Target, a carbonic anhydrase from Actinomycetes: MTAIDTLLQRNQDHPETVGDRSNARPGLKVAILTCMDARIRVGDVFGLGEGEVHVLRNAGGVVTDDVIRSLALSQRKLGTEEVLIMQHTGCGVSSVTEDDFKDELESECGVRPTWSVEAFRDVEDSVRRSVRRVKRSPYLPHVDKVRGFVYDVTTGKISEVE

Starting design, a 78-residue minibinder: SIRARIAALEEELARVVARRQVVEDAYQALDREIIRRGGGKMTKEDEAILDRLEAELLRLNARIREINRQIRELRAQL

A model of the two together, with the target as the first chain:
Amino acid sequence: MTAIDTLLQRNQDHPETVGDRSNARPGLKVAILTCMDARIRVGDVFGLGEGEVHVLRNAGGVVTDDVIRSLALSQRKLGTEEVLIMQHTGCGVSSVTEDDFKDELESECGVRPTWSVEAFRDVEDSVRRSVRRVKRSPYLPHVDKVRGFVYDVTTGKISEVE
Amino acid sequence: SIRARIAALEEELARVVARRQVVEDAYQALDREIIRRGGGKMTKEDEAILDRLEAELLRLNARIREINRQIRELRAQL
């Protein structure tokens, strides 16, 4: 049995009861970008109710071109106006370098990726770079409320990055 | 005329877009260099350069939006 089969069995065993879901617009008008790290439970971090925010996740919680694509749709089609960027302590992306990981991929696969790994060593600097990337985008109508944070996975506390 | 005003705005738009591309390329080049050389650690000089480039990008983004708004308004009058 695959782990995906386990997830399907859990879905069958835990039928979800849903209310009115006709409105796809996030109630708080916020899009959150954070790391895909399984220890981060966004709803618990912020005490979220259903339908309040968009949540985007990737390796590192870093603003890439695909994040900008998602934020543009979030703002332009679904009405969000604020962006929260949250990266975290002890992130696995901080344990690699751009070239070392690409060298590994090229060595094993025969093709070097043209995309950035987005490796970082200082999480606060990484958050600042991601905030800058959102603010400078020509595609986002709302860039005046973009804020960056670091989540401490060991304590559950967040701190804002200036 | 309305059409002449639109043509002038489209000419300015092309120049502003071209300038934005130059500034964006410079921003991305430094951003990638920071990732490669220092694992994402920004020096004070890096921050000053990025601040200058960001300010210019924000001004150019705002001008592009305004030009397009004016063109839309004028086209609605045709």
């Amino acid at each position: 049995m695959t782990a995906i089969d386990t997830l399907l069995q859990r879905n069958q065993d835990h039928p979800e009861t849903v209310g009115d879901r006709s409105n796809a617009r996030p109630g708080l008008k916020v899009a959150i970008l954070t790391c895909m790290d399984a220890r981060i439970r966004v709803g618990d971090v912020f005490g979220l109710g259903e339908g309040e925010v968009h949540v985007l996740r990737n390796a590192g919680g870093v603003v890439t071109d695909d994040v900008i694509r998602s934020l543009a749709l979030s703002q332009r089609k679904l009405g969000t106006e604020e962006v929260l960027i949250m990266q975290h302590t002890g992130c696995g992306v901080s344990s690699v370098t751009e070239d070392d990981f690409k060298d590994e991929l090229e060595s094993e696969c025969g093709v070097r990726p043209t995309w950035s790994v987005e490796a970082f060593r200082d999480v606060e600097d990484s958050v600042r770079r991601s905030v800058r990337r959102v603010k400078r985008s020509p595609y986002l109508p709302h860039v005046d409320k973009v804020r960056g944070f670091v989540y401490d996975v060991t304590t559950g506390k967040i701190s804002e990055v200036e | 005329s309305i059409r002449a005003r639109i043509a002038a705005l489209e000419e300015e738009l092309a120049r502003v877009v071209a300038r934005r591309q130059v500034v964006e390329d410079a921003y991305q080049a430094l951003d990638r260099e920071i990732i490669r050389r220092g694992g994402g650690k920004m020096t004070k000089e890096d921050e000053a350069i990025l601040d200058r480039l960001e300010a210019e990008l924000l001004r150019l983004n705002a001008r592009i939006r305004e030009i397009n708004r004016q063109i839309r308004e004028l086209r609605a009058q045709l």

The site was a positively charged helical face of the target, carrying Arg128, Arg129, Arg132, Arg133, Lys135 and Arg136, with Asp122 and Asp125 at one end and Pro138 at the other. The binder met it with two helices and their connecting loop. Below, residues numbered up to 78 are the binder's, and higher numbers are the target's. All structures and outcomes were computed, with designs judged at their predicted interface, and none was measured.

The first candidate was Ile35Lys/Gly40Trp/Lys41Arg/Leu58Asp. Ile35 had rested against Glu98, the Gly40 backbone had hydrogen-bonded to Arg129, Lys41 had paired with Asp122 and Asp125, and Leu58 had grazed Lys135 and Arg136. The set was predicted to impair binding severely. It gave no reliable complex, and no single swap could be blamed.

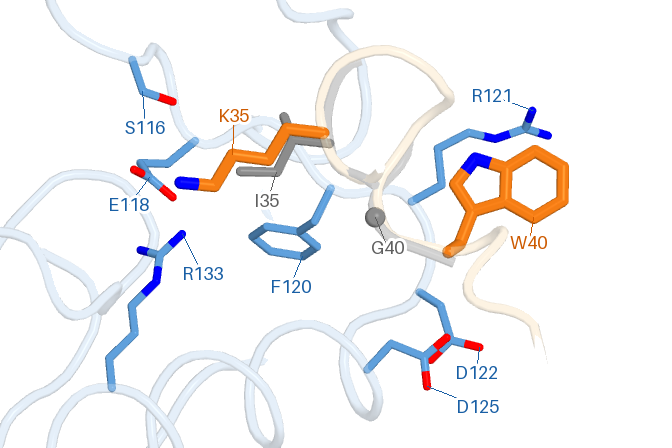
Ile35Lys and Gly40Trp laid onto the earlier pose near Arg121, Asp122 and Arg133, with old side chains gray, new ones orange and target residues blue. Here and below, any dashes link polar atoms that lie close in one sampled model; the description keeps to bonds found in a majority of the models.

Tyr27Arg/Glu54Tyr replaced a first-helix ring lying against Arg136 and a second-helix acid paired with Arg132. It underperformed the start by a wide margin in silico. Its placement was uncertain, but adding an arginine and removing an acid plausibly increased repulsion from this basic face.

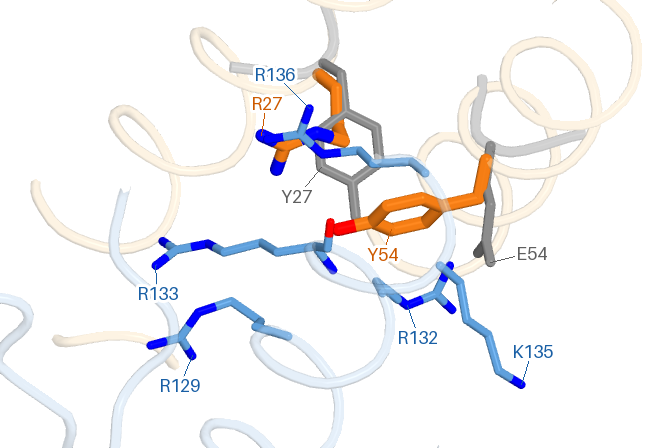
Tyr27Arg/Glu54Tyr laid onto the earlier pose, beside Arg132, Lys135 and Arg136.

Asp31Arg reversed a first-helix charge that had formed salt bridges with Arg129 and Arg133. Expected affinity fell sharply. No dependable pose emerged, probably because a positive side chain now faced those same arginines.

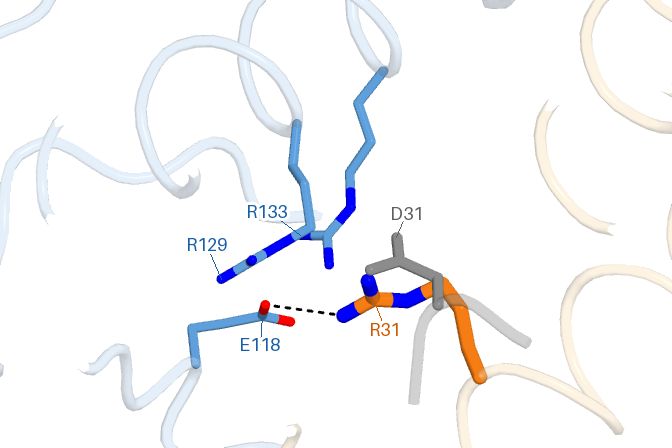
Asp31Arg with Glu118, Arg129 and Arg133.

Arg20Met/Gln28Tyr/Asp31Gln/Gly40Lys altered Asp31 and Gly40 again, along with Gln28, which skimmed Arg136, and Arg20, which touched Pro138 and hydrogen-bonded to the Arg136 backbone. Predicted binding was much weaker. The complex could not be placed with confidence, and the lost charge at position 31 was only one possible cause.

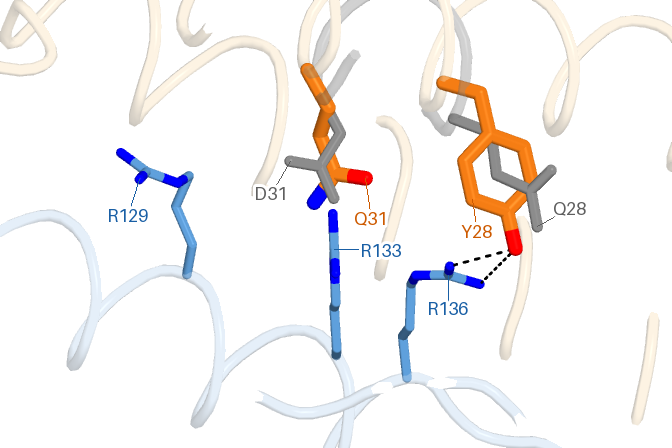
Asp31Gln and Gln28Tyr near Arg129, Arg133 and Arg136.

Glu54Met, on the second helix, removed the salt bridge from that position to Arg132. It was predicted to improve binding and became the best design so far. Met54 lay against Arg132 and Lys135, while Asp31 and Ile35 gained contact with Arg129 and Lys41 lost its pairing with Asp125. Arginine and lysine have long hydrocarbon stems, and covering them may have been worth more than an exposed ion pair.

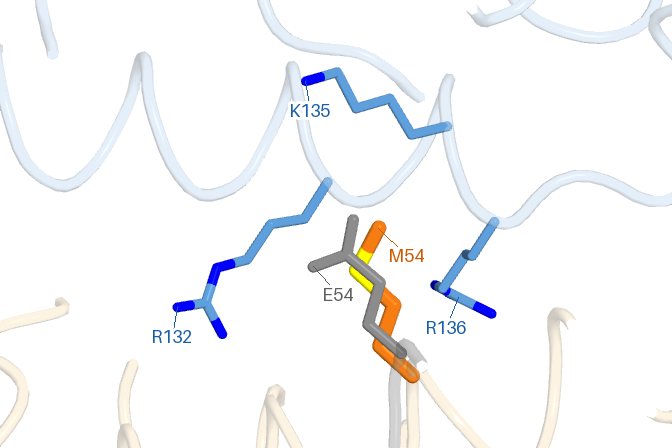
Glu54Met with Arg132, Lys135 and Arg136.

Val22Glu/Ile35Ala/Arg36Ala/Leu58Asp came next. Val22 had no lasting target contact, Ile35 touched Glu98 and Arg129, Arg36 touched Asp99, and Leu58 lay at the edge of Lys135 and Arg136. The candidate underperformed the Met54 design in silico. The alanines may have removed useful surface, though without a trustworthy pose the cause stayed open.

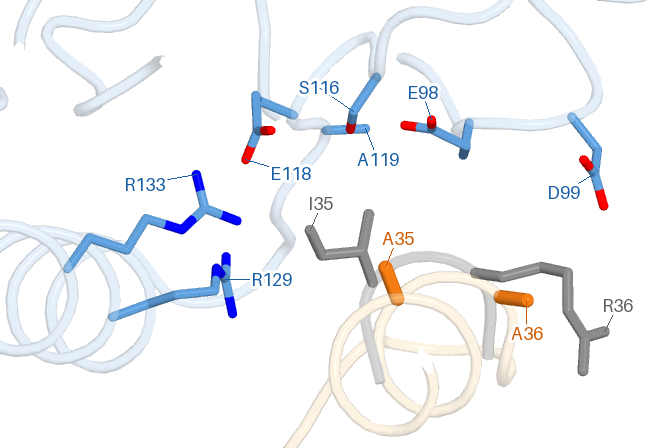
Ile35Ala and Arg36Ala laid onto the earlier pose, near Glu98, Asp99 and Arg129.

Glu24Leu exchanged the first-helix acid paired with Arg136 for a hydrophobic residue. This was expected to reduce affinity greatly, and no convincing complex formed. Unlike the salt bridge at position 54, this one appeared to be needed.

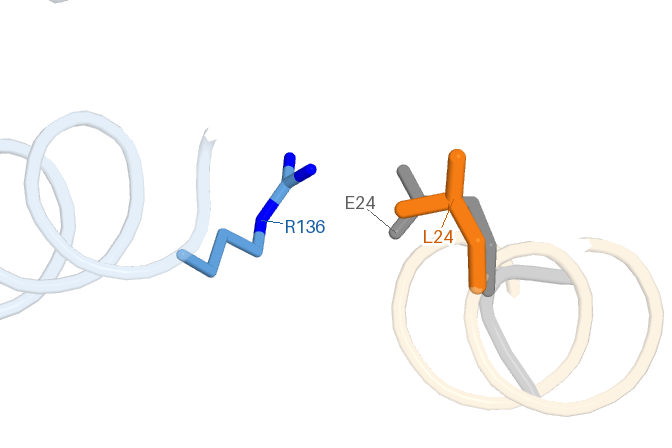
Glu24Leu beside Arg136.

Arg36Asn shortened a first-helix residue that had reached Asp99. Binding was predicted to suffer. Asn36 made no persistent contact, and both the Ile35 contact with Glu98 and the Gly39 backbone hydrogen bond to Arg121 disappeared, suggesting that the long arginine helped seat this end of the binder.

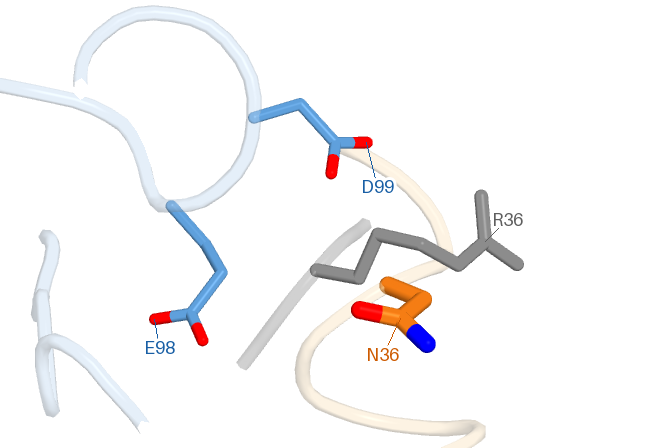
Arg36Asn with Glu98 and Asp99.

Gly40Trp was then tested alone, at the loop position whose backbone bonded to Arg129. It underperformed in silico. The tryptophan leaned on Arg121, but the hydrogen bond was gone, perhaps because the loop relied on a conformation that glycine adopts easily.

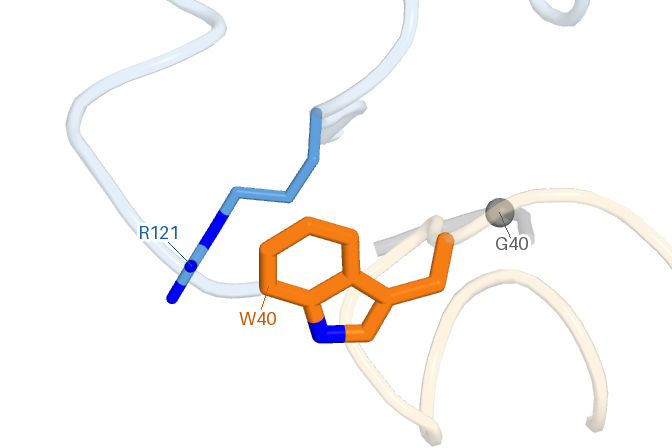
Gly40Trp beside Arg121, with the old binder laid onto the new pose.

Asp51Asn neutralized a second-helix partner of Arg132. Predicted binding was essentially unchanged, and the swap was not kept. Asn51 had no stable contact and Asp31 lost its bridge to Arg133, while Glu24 and Asn61 gained contacts with Arg136 and Ser137. The charge at position 51 seemed dispensable.

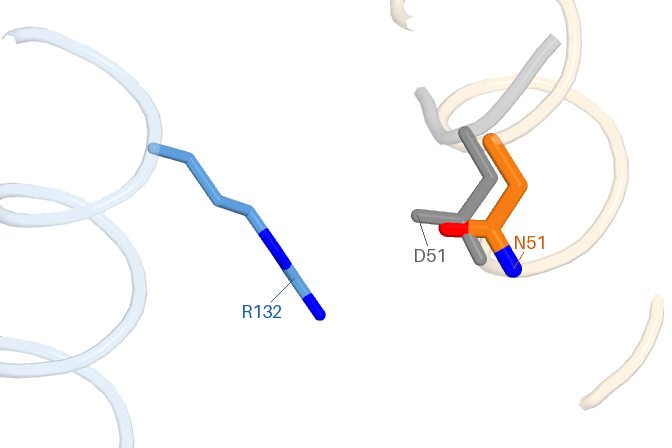
Asp51Asn beside Arg132.

Leu58Asp, now on its own, put an acid where the second-helix leucine had brushed Lys135 and Arg136. It was predicted to impair binding heavily and yielded no reliable pose. Nearby positive charge was evidently not enough, possibly because aspartate favors helices poorly and offers little nonpolar surface.

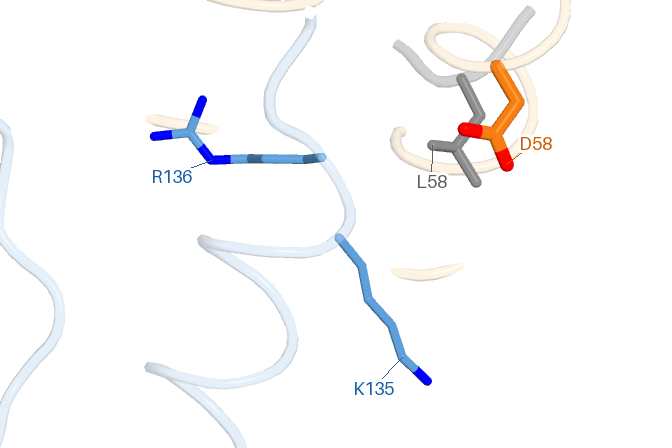
Leu58Asp with Lys135 and Arg136.

Leu57Phe enlarged the neighboring residue, which sat against Arg136. The candidate fell far behind in silico. No pose was dependable, but a rigid ring may have been too bulky for the space leucine filled.

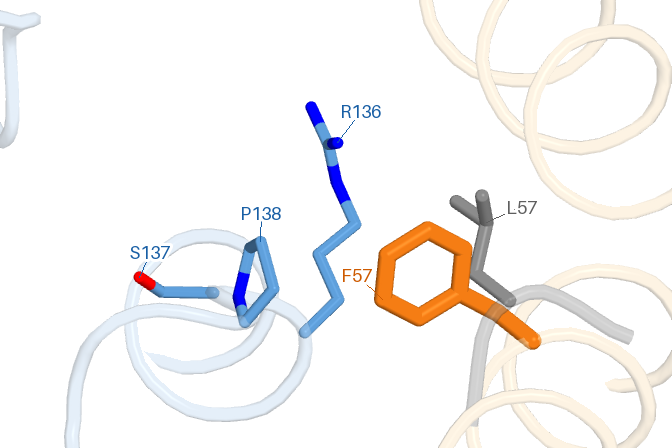
Leu57Phe with Arg136, Ser137 and Pro138.

Glu24Asp/Lys41Arg/Glu47Ser/Met54Arg changed the salt-bridge partners of Arg136, Asp122 and Arg132, respectively, and the methionine covering Arg132 and Lys135. A large loss of affinity was expected, and the binder's position was unresolved. Shortening the acid at 24 and placing arginine among positive residues were both plausible causes.

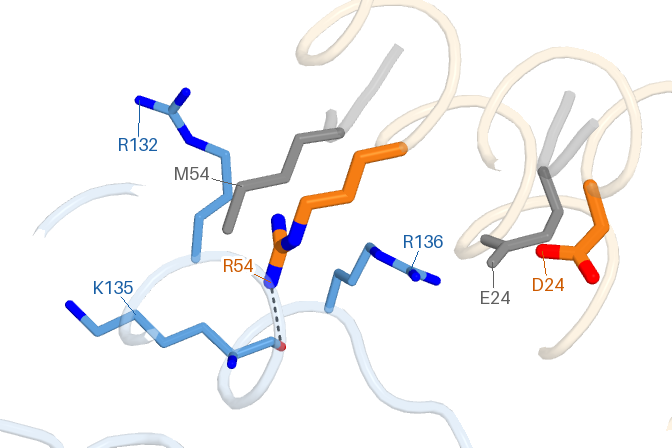
Met54Arg and Glu24Asp with Arg132, Lys135 and Arg136.

Asp31Glu/Glu47Gln lengthened the acid that touched Arg129 and paired with Arg133, and neutralized the second-helix acid paired with Arg132. The pair outperformed the best design so far in silico and was carried forward. Glu31 kept both contacts, Gln47 only grazed Arg132, and Met54 slipped off that arginine. These contacts did not explain the gain, and neither swap was tested alone.

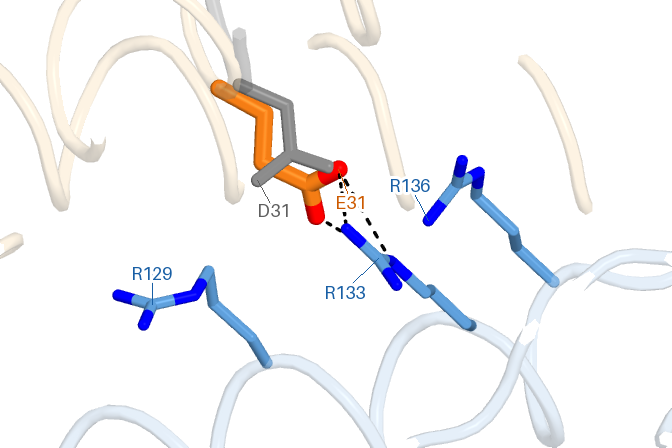
Asp31Glu with Arg129, Arg133 and Arg136.

Tyr27Met replaced the ring against Arg136 with a flexible chain. It was expected to reduce affinity. Met27 still touched Arg136, and Glu31 and Met54 even gained contacts with Arg132. A flat aromatic ring may simply suit arginine's planar charged group better.

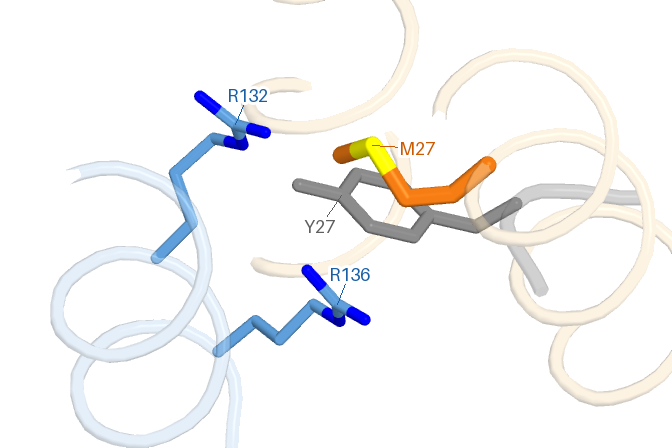
Tyr27Met with Arg132 and Arg136.

Ile35Tyr put a ring at the first-helix position resting on Arg129. The model predicted weaker binding. Tyr35 kept that contact and reached Phe120, but the Glu31 bridge to Arg133 and the Gly39 bond to Arg121 were lost, as though the extra bulk had displaced its neighbors.

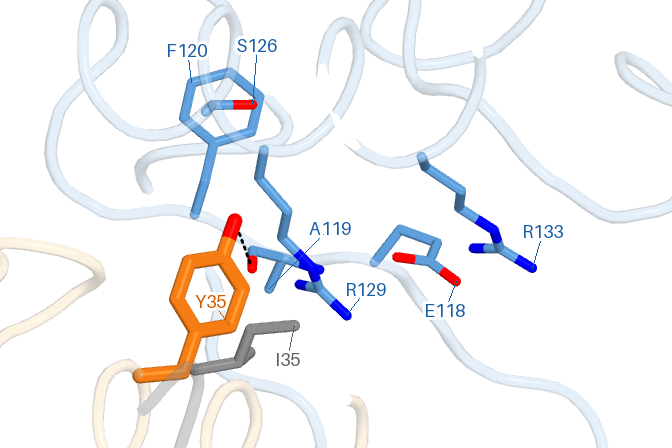
Ile35Tyr with Phe120, Arg129 and Arg133.

Met42Ser shrank a loop residue that by then only skimmed Asp125 and Arg132. It was predicted to improve binding and was retained. Ser42 itself made just slight contact with Asp125, but Lys41 paired with Asp122 and Ile35 regained Glu98. The small polar residue may have let the loop settle more favorably.

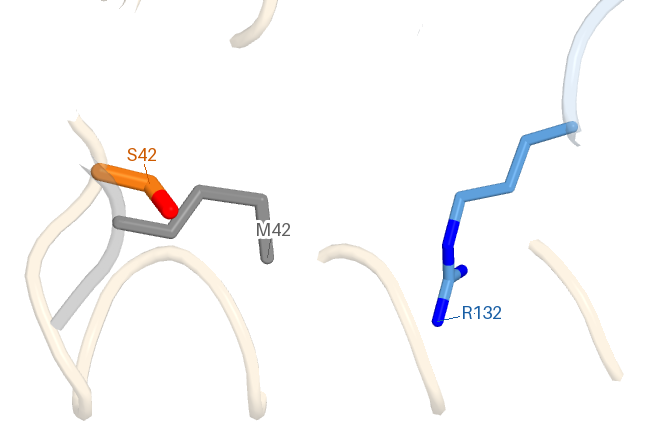
Met42Ser near Arg132.

Leu30Phe/Asp51Asn/Ala55Glu/Leu58Ile combined swaps at Leu30 and Ala55, neither in regular contact with the target, with changes to Asp51, paired with Arg132, and Leu58, still skirting Lys135 and Arg136. It outperformed the Ser42 design in silico and was kept. Asn51 hydrogen-bonded to Arg132 and Ile58 nestled against Lys135, while Phe30 and Glu55 stayed off the target. Tyr27 gained Arg132 and Ser42 hydrogen-bonded to Asp125, although Glu31 lost its salt bridges. Closer packing may have helped, but the credit belonged to the set.

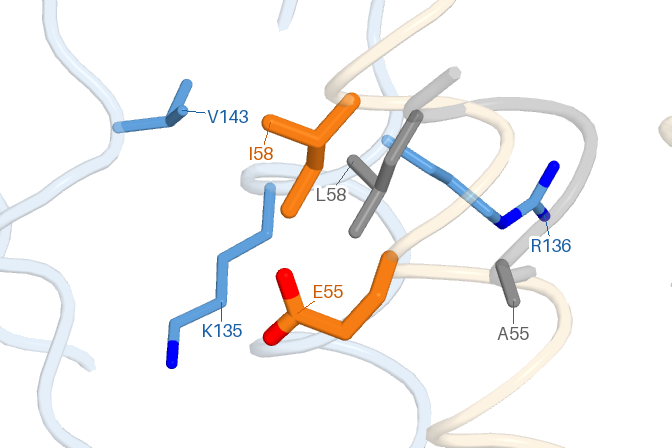
Leu58Ile and Ala55Glu with Lys135, Arg136 and Val143.

That candidate was the best overall, with a confidently modelled interface and predicted binding far better than the start. It carried Leu30Phe/Asp31Glu/Met42Ser/Glu47Gln/Asp51Asn/Glu54Met/Ala55Glu/Leu58Ile.

Final design: SIRARIAALEEELARVVARRQVVEDAYQAFEREIIRRGGGKSTKEDQAILNRLMEELIRLNARIREINRQIRELRAQL

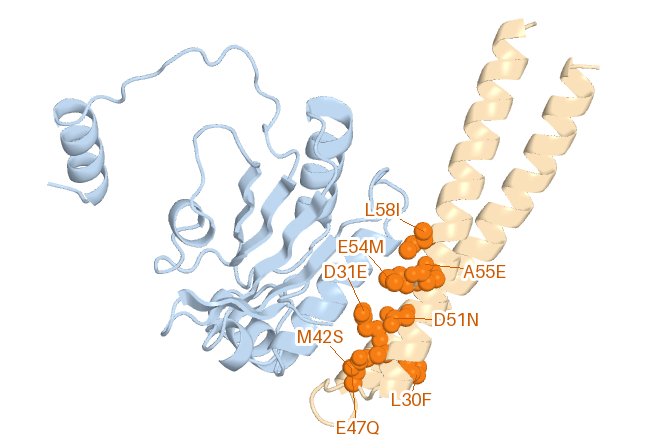
The final complex, with the target pale blue, the binder pale orange and side chains that differ from the start shown as orange spheres.

Overall, the predictions favored covering the target's arginines and lysine with well-fitted side chains over pairing each with an acid. Arg136 was central, and was best served by glutamate at 24, an aromatic ring at 27 and leucine at 57. Arg132 and Lys135 suited nonpolar Leu50, Met54 and Ile58, with neutral amides accepted at 47 and 51. Arg129 was covered by Ile35 and an acidic residue at 31. In the loop, the predictions favored glycine at 40 and a small polar residue at 42, with Lys41 facing Asp122. Arg20 and Asn61 held the other end through target backbone hydrogen bonds and contact with Pro138, though neither was varied alone.

The predictions disfavored positive charge at 31, leucine at 24, aspartate at 58, shortening Arg36, and bulky rings at 35, 40 or 57.